# Side-chain swaps in a minibinder against a Clostridium DUF4489 protein

The target is a DUF4489 domain-containing protein from Clostridium.

Target sequence: MNSWSRKDYYYDDDCEPCKKRRKDDYDDHKNYPTIIKCGCPSSTTVPVATTAGTTFTLASLSLDTSKLKNPCIKLEFASNLVVDVAFVGTLSIQVFKLCGNQTTPIPVGPSWALGSLAALSSTTFSFFVCDCDSCFKDCCTYTVVATVVGVATVGTLNINNATLGAIATSGSGC

Starting binder sequence: SSEKEREILSGLELYLRFLREYKRKGIKEDYDLSYEAIEKIAEYYKDNPEIRNVSREIMQVIEEIAAQ

Computed backbone of the complex, before any changes:
Amino acid sequence: MNSWSRKDYYYDDDCEPCKKRRKDDYDDHKNYPTIIKCGCPSSTTVPVATTAGTTFTLASLSLDTSKLKNPCIKLEFASNLVVDVAFVGTLSIQVFKLCGNQTTPIPVGPSWALGSLAALSSTTFSFFVCDCDSCFKDCCTYTVVATVVGVATVGTLNINNATLGAIATSGSGC
Amino acid sequence: SSEKEREILSGLELYLRFLREYKRKGIKEDYDLSYEAIEKIAEYYKDNPEIRNVSREIMQVIEEIAAQ
């Protein structure tokens, strides 16, 4: 009579499938985190008579994606634009990234134009870009840079509460 | 003239100088928003003849560029 504990292979049955099966299915797909990071708001003044080619760093954010597979990053920028009487000029707004040991920043997404503002007002200037073409996990610093283009500026532009945020997750494929 | 008016005038004079160079070089850009902003500046500072005169010159050069 063999009554020994070969039913003890049922000890995985002590971990009997619970109603958590749905959650366990998600766990089977690796623990790649979602990263959410927001920089502190900052304010920048473009003074009167700023010449073309002058640059202003509006926001900066460092992001380490080393724990993601094929990282895909959505970067979001928002600010309040405040003028006194008017602002005459054109700014080109571009996100750059600088990763690892690189010395030359690389543009991310398109440039964005900010033109003359003809009224006493506060208005929101915002955009987003995606950085999903990187096949490398790396620590990158993203900067939002305004460049005065065309002719010089007239009046003062305040770019207030400039905030850069990021959501990064694992993507599919290079 | 106040210090703010001197700063505005300095910016307007610089803008006019570069705008004339752009016109001479045939560089064409859209100045519609800049034209509106210059009009606002000229109205706000209408009691300053230097600001008014430079603003009018800028608007005339923009109109000449648009007519090319």

Every structure and binding outcome here is a computed prediction, with no measurement behind it.

## Candidate 1: L12->S

The starting binder is the first parent, the design to beat. It has no reliable pose on the target, so the contacts of its helix 1 residue L12 are unknown. What happens when this leucine becomes a small, polar serine?

Result: The candidate ranks worse and is set aside. Its pose is also uncertain, though losing hydrophobic surface and helix propensity could account for the drop.

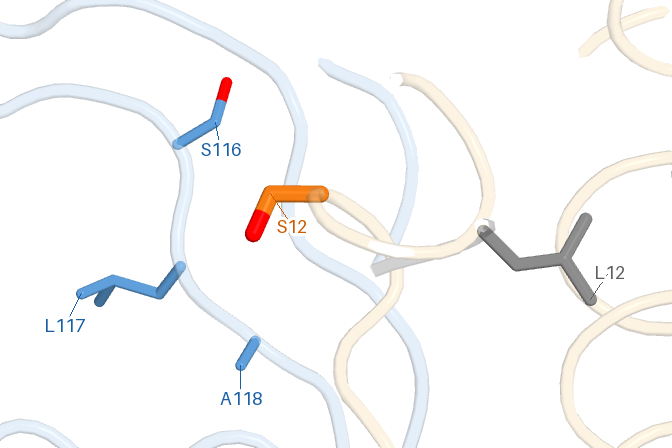
L12->S near target S116, L117 and A118, with the old binder overlaid on the new pose, the old side chain gray, the new one orange and target residues blue. Throughout, dashed lines are the polar contacts of just the one model drawn; the description keeps to bonds found in a majority of the models.

## Candidate 2: G11->Y/A37->Y/Y44->F

Binder G11 in helix 1 and A37 in helix 2 gain aromatic rings, while Y44 in helix 2 loses its hydroxyl. None has known contacts in the parent. How does the combination fare?

Result: Predicted binding is reduced. With the pose still unresolved, the loss cannot be traced to any one swap.

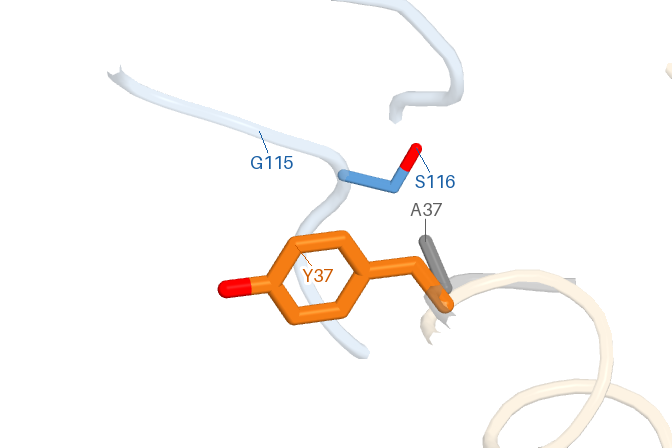
A37->Y near target G115 and S116, with the old binder overlaid on the new pose.

## Candidate 3: G11->F

Binder G11 has no side chain and no established partner on the target. What does a phenylalanine do here on its own?

Result: It is predicted to diminish binding, again without a dependable pose. Both candidates with a ring at position 11 lose ground, which may mean that space there is tight.

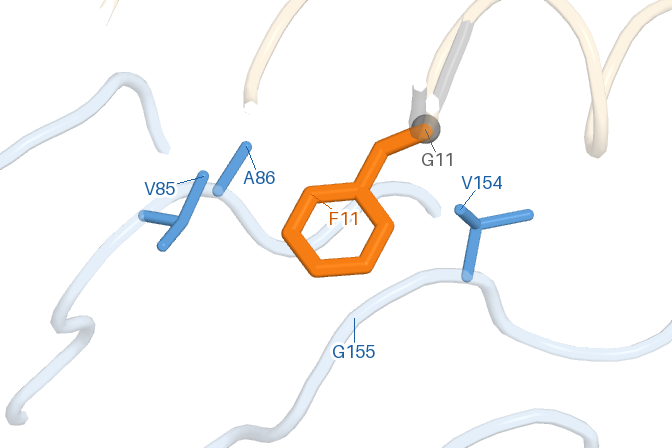
G11->F near target V85, A86, V154 and G155, with the old binder overlaid on the new pose.

## Candidate 4: I41->F

Binder I41, in helix 2, also has no assignable contacts yet. Does it matter if its branched side chain becomes a larger, flat ring?

Result: Predicted binding is essentially unchanged, and the parent stays. The pose remains too uncertain to show how the ring fits.

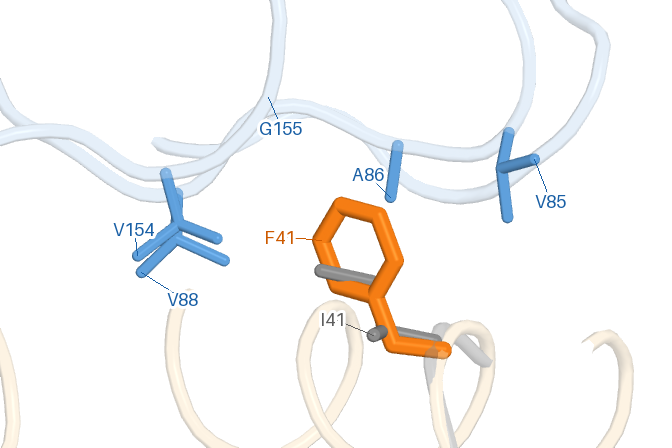
I41->F with target V85, A86, V88, V154 and G155.

## Candidate 5: E36->T

Binder E36 is a negatively charged helix 2 residue whose target neighbors are unknown. What follows from a shorter, neutral threonine?

Result: The candidate ranks better, and E36->T is carried forward. The binder now takes a defined pose, in which T36 only grazes target A118. So faint a contact explains little; the benefit may come from removing a charge beside a largely nonpolar surface.

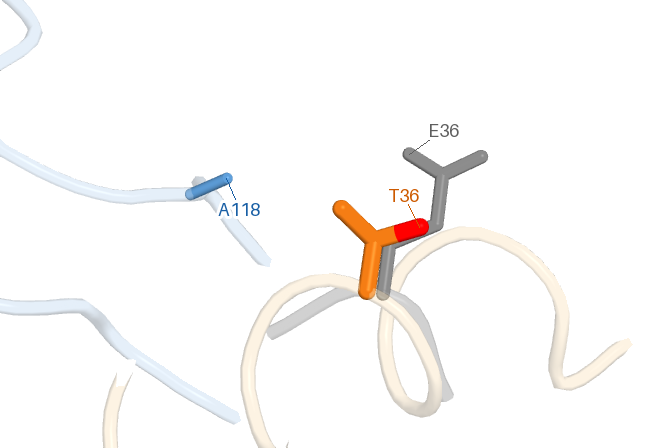
E36->T beside target A118.

## Candidate 6: I41->M

In the new parent, binder I41 rests against target A86 and V154. How does methionine, also hydrophobic but unbranched and more flexible, compare?

Result: This is a predicted loss, and the pose becomes uncertain again. Since phenylalanine made little difference in the earlier parent, the position may prefer a stiffer hydrophobic side chain, though that comparison lacked a reliable pose.

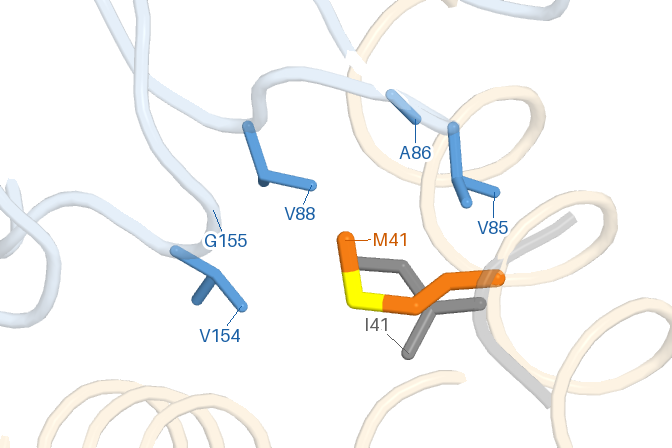
I41->M with target V85, A86, V88, V154 and G155.

## Candidate 7: I8->Y

Binder I8, in helix 1, lightly brushes target V48, V154 and G155. What is the effect of tyrosine, with its ring and terminal hydroxyl?

Result: Predicted binding is greatly improved, and I8->Y joins E36->T in the parent. Y8 lies against target V85 and G155 and hydrogen-bonds to the backbone of V85 and A86. Binder K40 also shifts from target A119 to A86. Loops often leave backbone groups free to pair, and tyrosine probably suits this spot by reaching them while covering nonpolar surface.

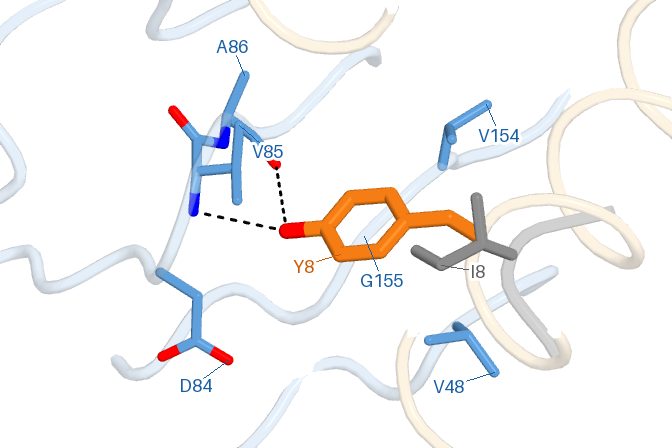
I8->Y with target V48, D84, V85, A86, V154 and G155.

## Candidate 8: E7->A

Next door in helix 1, binder E7 makes only glancing contact with target V48. What happens when it is trimmed to helix-friendly alanine?

Result: The swap is expected to reduce affinity. A7 still skims V48, but binder F18 loses its packing with target V151, and binder K40 with target A86. The local contact does not explain the loss, which may reflect a shift in how the binder sits.

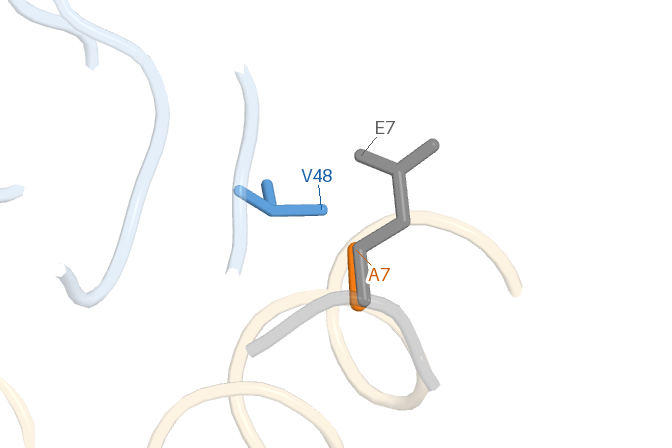
E7->A beside target V48.

## Candidate 9: K40->Q

Binder K40, in helix 2, lies against target A86 and A118. How does glutamine, polar but uncharged, do in its place?

Result: It ranks worse. Q40 keeps target A118, adds packing and a backbone hydrogen bond at A119, and leaves A86. Lysine's reach or charge apparently counts for more than the new bond.

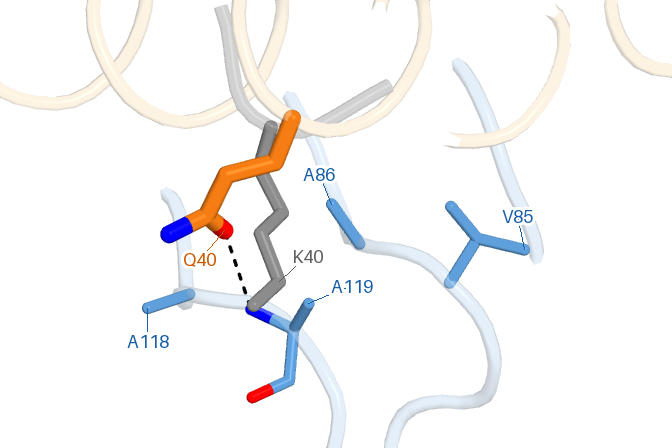
K40->Q with target V85, A86, A118 and A119.

## Candidate 10: L12->F/L14->F/K40->E

In helix 1, binder L12 contacts target V154, and binder L14 contacts target A49 and A152. Both become aromatic, while binder K40, against target A86 and A118, reverses its charge. What is the net effect?

Result: The predicted loss is large. Both rings keep the leucines' partners, and F14 adds target T51. E40 trades target A86 for A119, and binder L33 comes away from target S116. The shift at position 40 echoes glutamine's and may contribute, but the bulkier rings could share the blame.

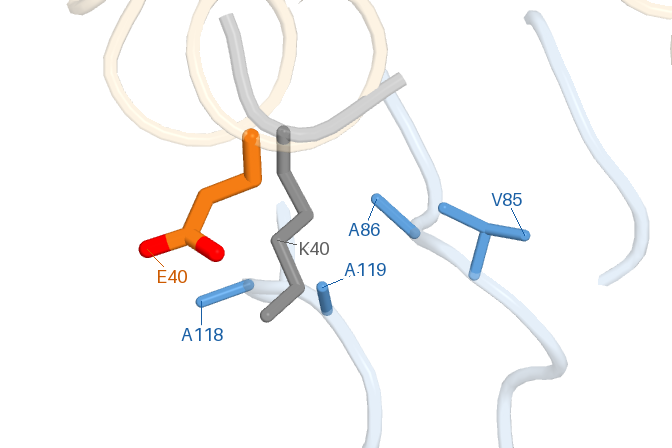
K40->E with target V85, A86, A118 and A119.

## Candidate 11: Y15->L

Binder Y15, in helix 1, sits among target V88, V151 and V154. How does a purely aliphatic leucine fare against these valines?

Result: Predicted binding is reduced. L15 holds V151 and V154 but misses V88. Binder Y22 stops packing against target G150, and target S116 loses both its contact with binder L33 and its hydrogen bond with binder S34. The longer tyrosine probably spans the valine cluster and helps seat both helices.

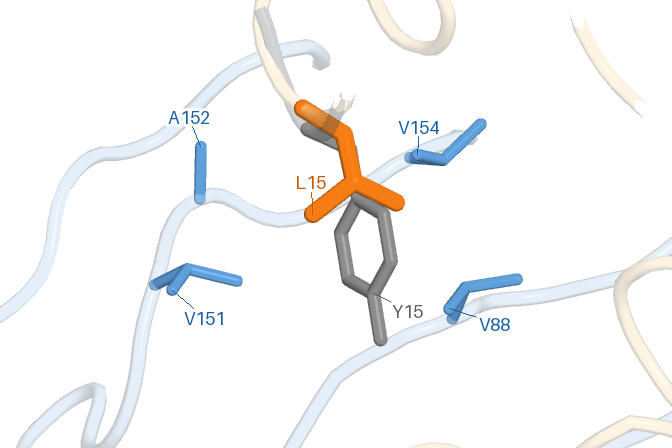
Y15->L with target V88, V151, A152 and V154.

## Candidate 12: K4->N/Y8->F/L19->E

Along helix 1, binder K4 forms a salt bridge with target D84, binder Y8 hydrogen-bonds to the target backbone at V85 and A86, and binder L19 just reaches target V151. What comes of neutralizing the first, removing the second's hydroxyl and making the third acidic?

Result: The candidate ranks far worse. N4 only brushes D84, while F8 packs against target V85, V154 and G155 without hydrogen bonds. E19 stays marginal at V151, and binder K40 loses target A86. The missing polar links are a plausible cause, although no swap is tested alone.

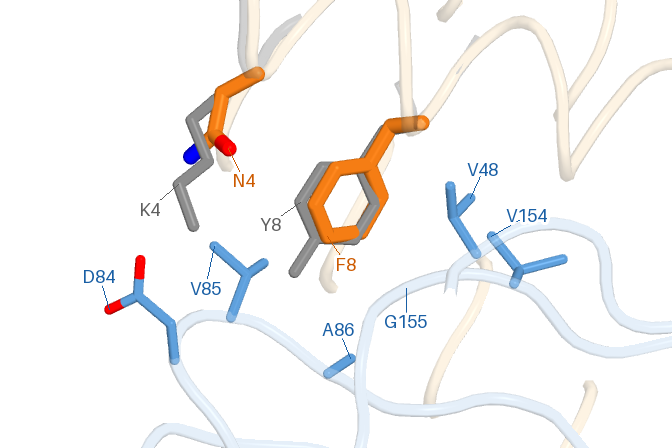
Y8->F and K4->N with target V48, D84, V85, A86, V154 and G155.

## Candidate 13: L12->H

Binder L12 leans on target V154. What changes with histidine, a more polar ring of roughly similar size?

Result: The swap is predicted to diminish binding. H12 leaves V154 and merely grazes target V48. Binder Y8 loses its bonds to the target backbone, and binder F18 its packing with target V151. Together with the serine result, this suggests that a nonpolar residue here helps position helix 1.

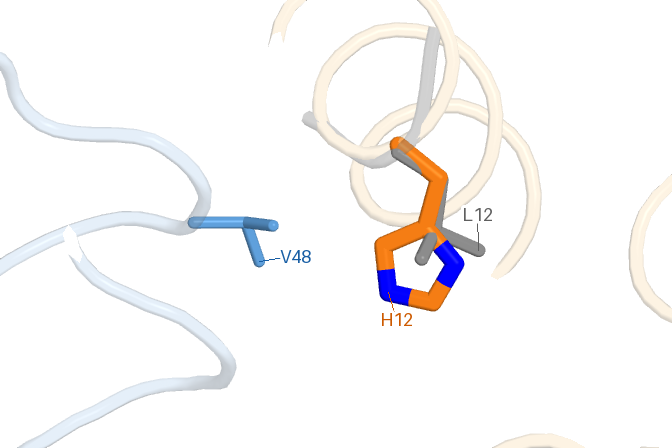
L12->H near target V48, with the old binder overlaid on the new pose.

## Candidate 14: Y8->M

Binder Y8 covers target V85 and G155 while bonding to the backbone of V85 and A86. How does a long, pliable methionine compare?

Result: Expected affinity falls. M8 makes only faint contact with target V154 and G155, while binder F18 loses target T51 and binder Y45 loses target V85. Like the original isoleucine, methionine lacks the ring and hydroxyl that seem to anchor this position.

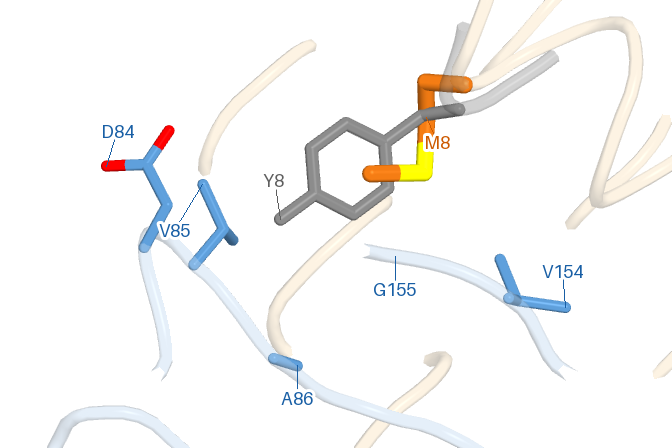
Y8->M with target D84, V85, A86, V154 and G155.

## Candidate 15: Y15->I/L19->M/S34->T

Binder Y15 spans target V88, V151 and V154, and binder L19 skims V151. In helix 2, binder S34 hydrogen-bonds to target S116. What happens when the first two take other hydrophobic shapes and the serine gains a methyl group?

Result: Predicted binding is sharply reduced. I15 misses V88, M19 has no stable target contact, and T34 keeps the bond to S116. Binder Y8 gains target V154 but loses its backbone bonds, and binder L14 leaves target A49. Position 15 is a likely contributor, given the leucine result, though the other swaps may add to the loss.

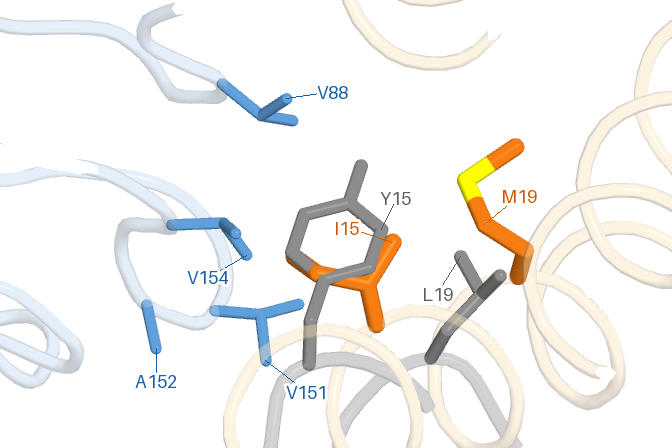
Y15->I and L19->M with target V88, V151, A152 and V154.

## Candidate 16: F18->M/Y22->N/A37->G

In helix 1, binder F18 contacts target T51 and V151, while binder Y22 lies against target G150 and V151 and hydrogen-bonds to the G150 backbone. In helix 2, binder A37 meets target A118. What does shrinking all three do?

Result: This is a predicted gain, and all three swaps are kept. M18 retains V151, N22 only brushes G150 and V151, and G37 lightly touches target A86, V88 and A118. Binder L14 now packs against target T51, and binder L19 and Y31 against target V151, while binder L33 loses target S116. Smaller residues may let their neighbors settle closer, but no single swap can take the credit.

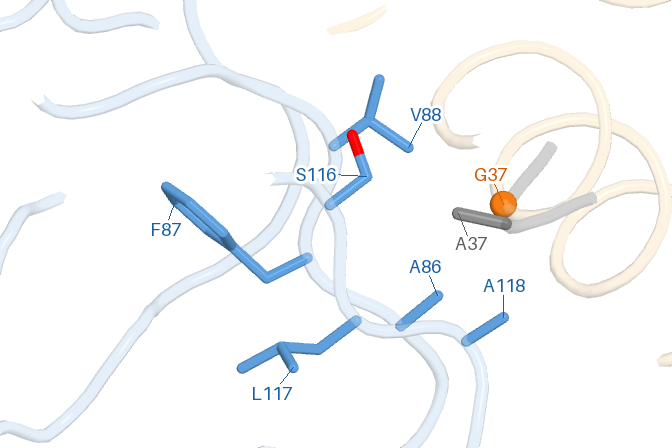
A37->G with target A86, F87, V88, S116, L117 and A118.

## The design with I8->Y/F18->M/Y22->N/E36->T/A37->G

Candidate 16 is the best overall. It ranks far better than the start, and its interface is modelled with confidence.

Final binder sequence: SSEKEREYLSGLELYLRMLRENKRKGIKEDYDLSYTGIEKIAEYYKDNPEIRNVSREIMQVIEEIAAQ

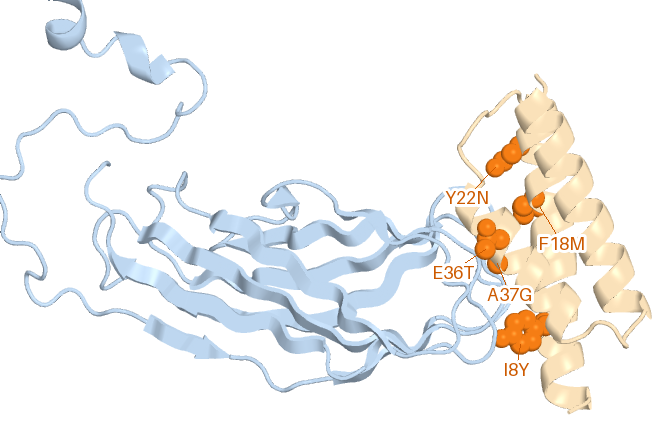
The whole final complex, with the target pale blue, the binder pale orange and side chains that differ from the start as orange spheres.

## What this target wants from a binder

The predictions favor hydrophobic packing against the target's valine- and alanine-rich loops, secured by well-placed polar groups. The clearest preferences are tyrosine at binder position 8, bonding to the backbone of target V85 and A86, and tyrosine at 15, spanning target V88, V151 and V154. Leucine at 12 and isoleucine at 41 both meet target V154. Lysine is favored at 40, where in the final model it lies against target V85 and bonds to the A118 backbone.

Other contacts are less directly tested. Binder K4 pairs with target D84, and binder S34 with target S116. Binder L14 covers target A49, T51 and A152; binder M18, L19 and Y31 surround target V151; binder I38 meets target V88; and binder Y44 and Y45 rest on target V85.

On the binder, the predictions disfavor aliphatic replacements at 8 or 15, polar residues at 12, methionine at 41, glutamine at 40, alanine at 7 and probably rings at 11. They favor threonine over glutamate at 36 and, as a set, smaller residues at 18, 22 and 37.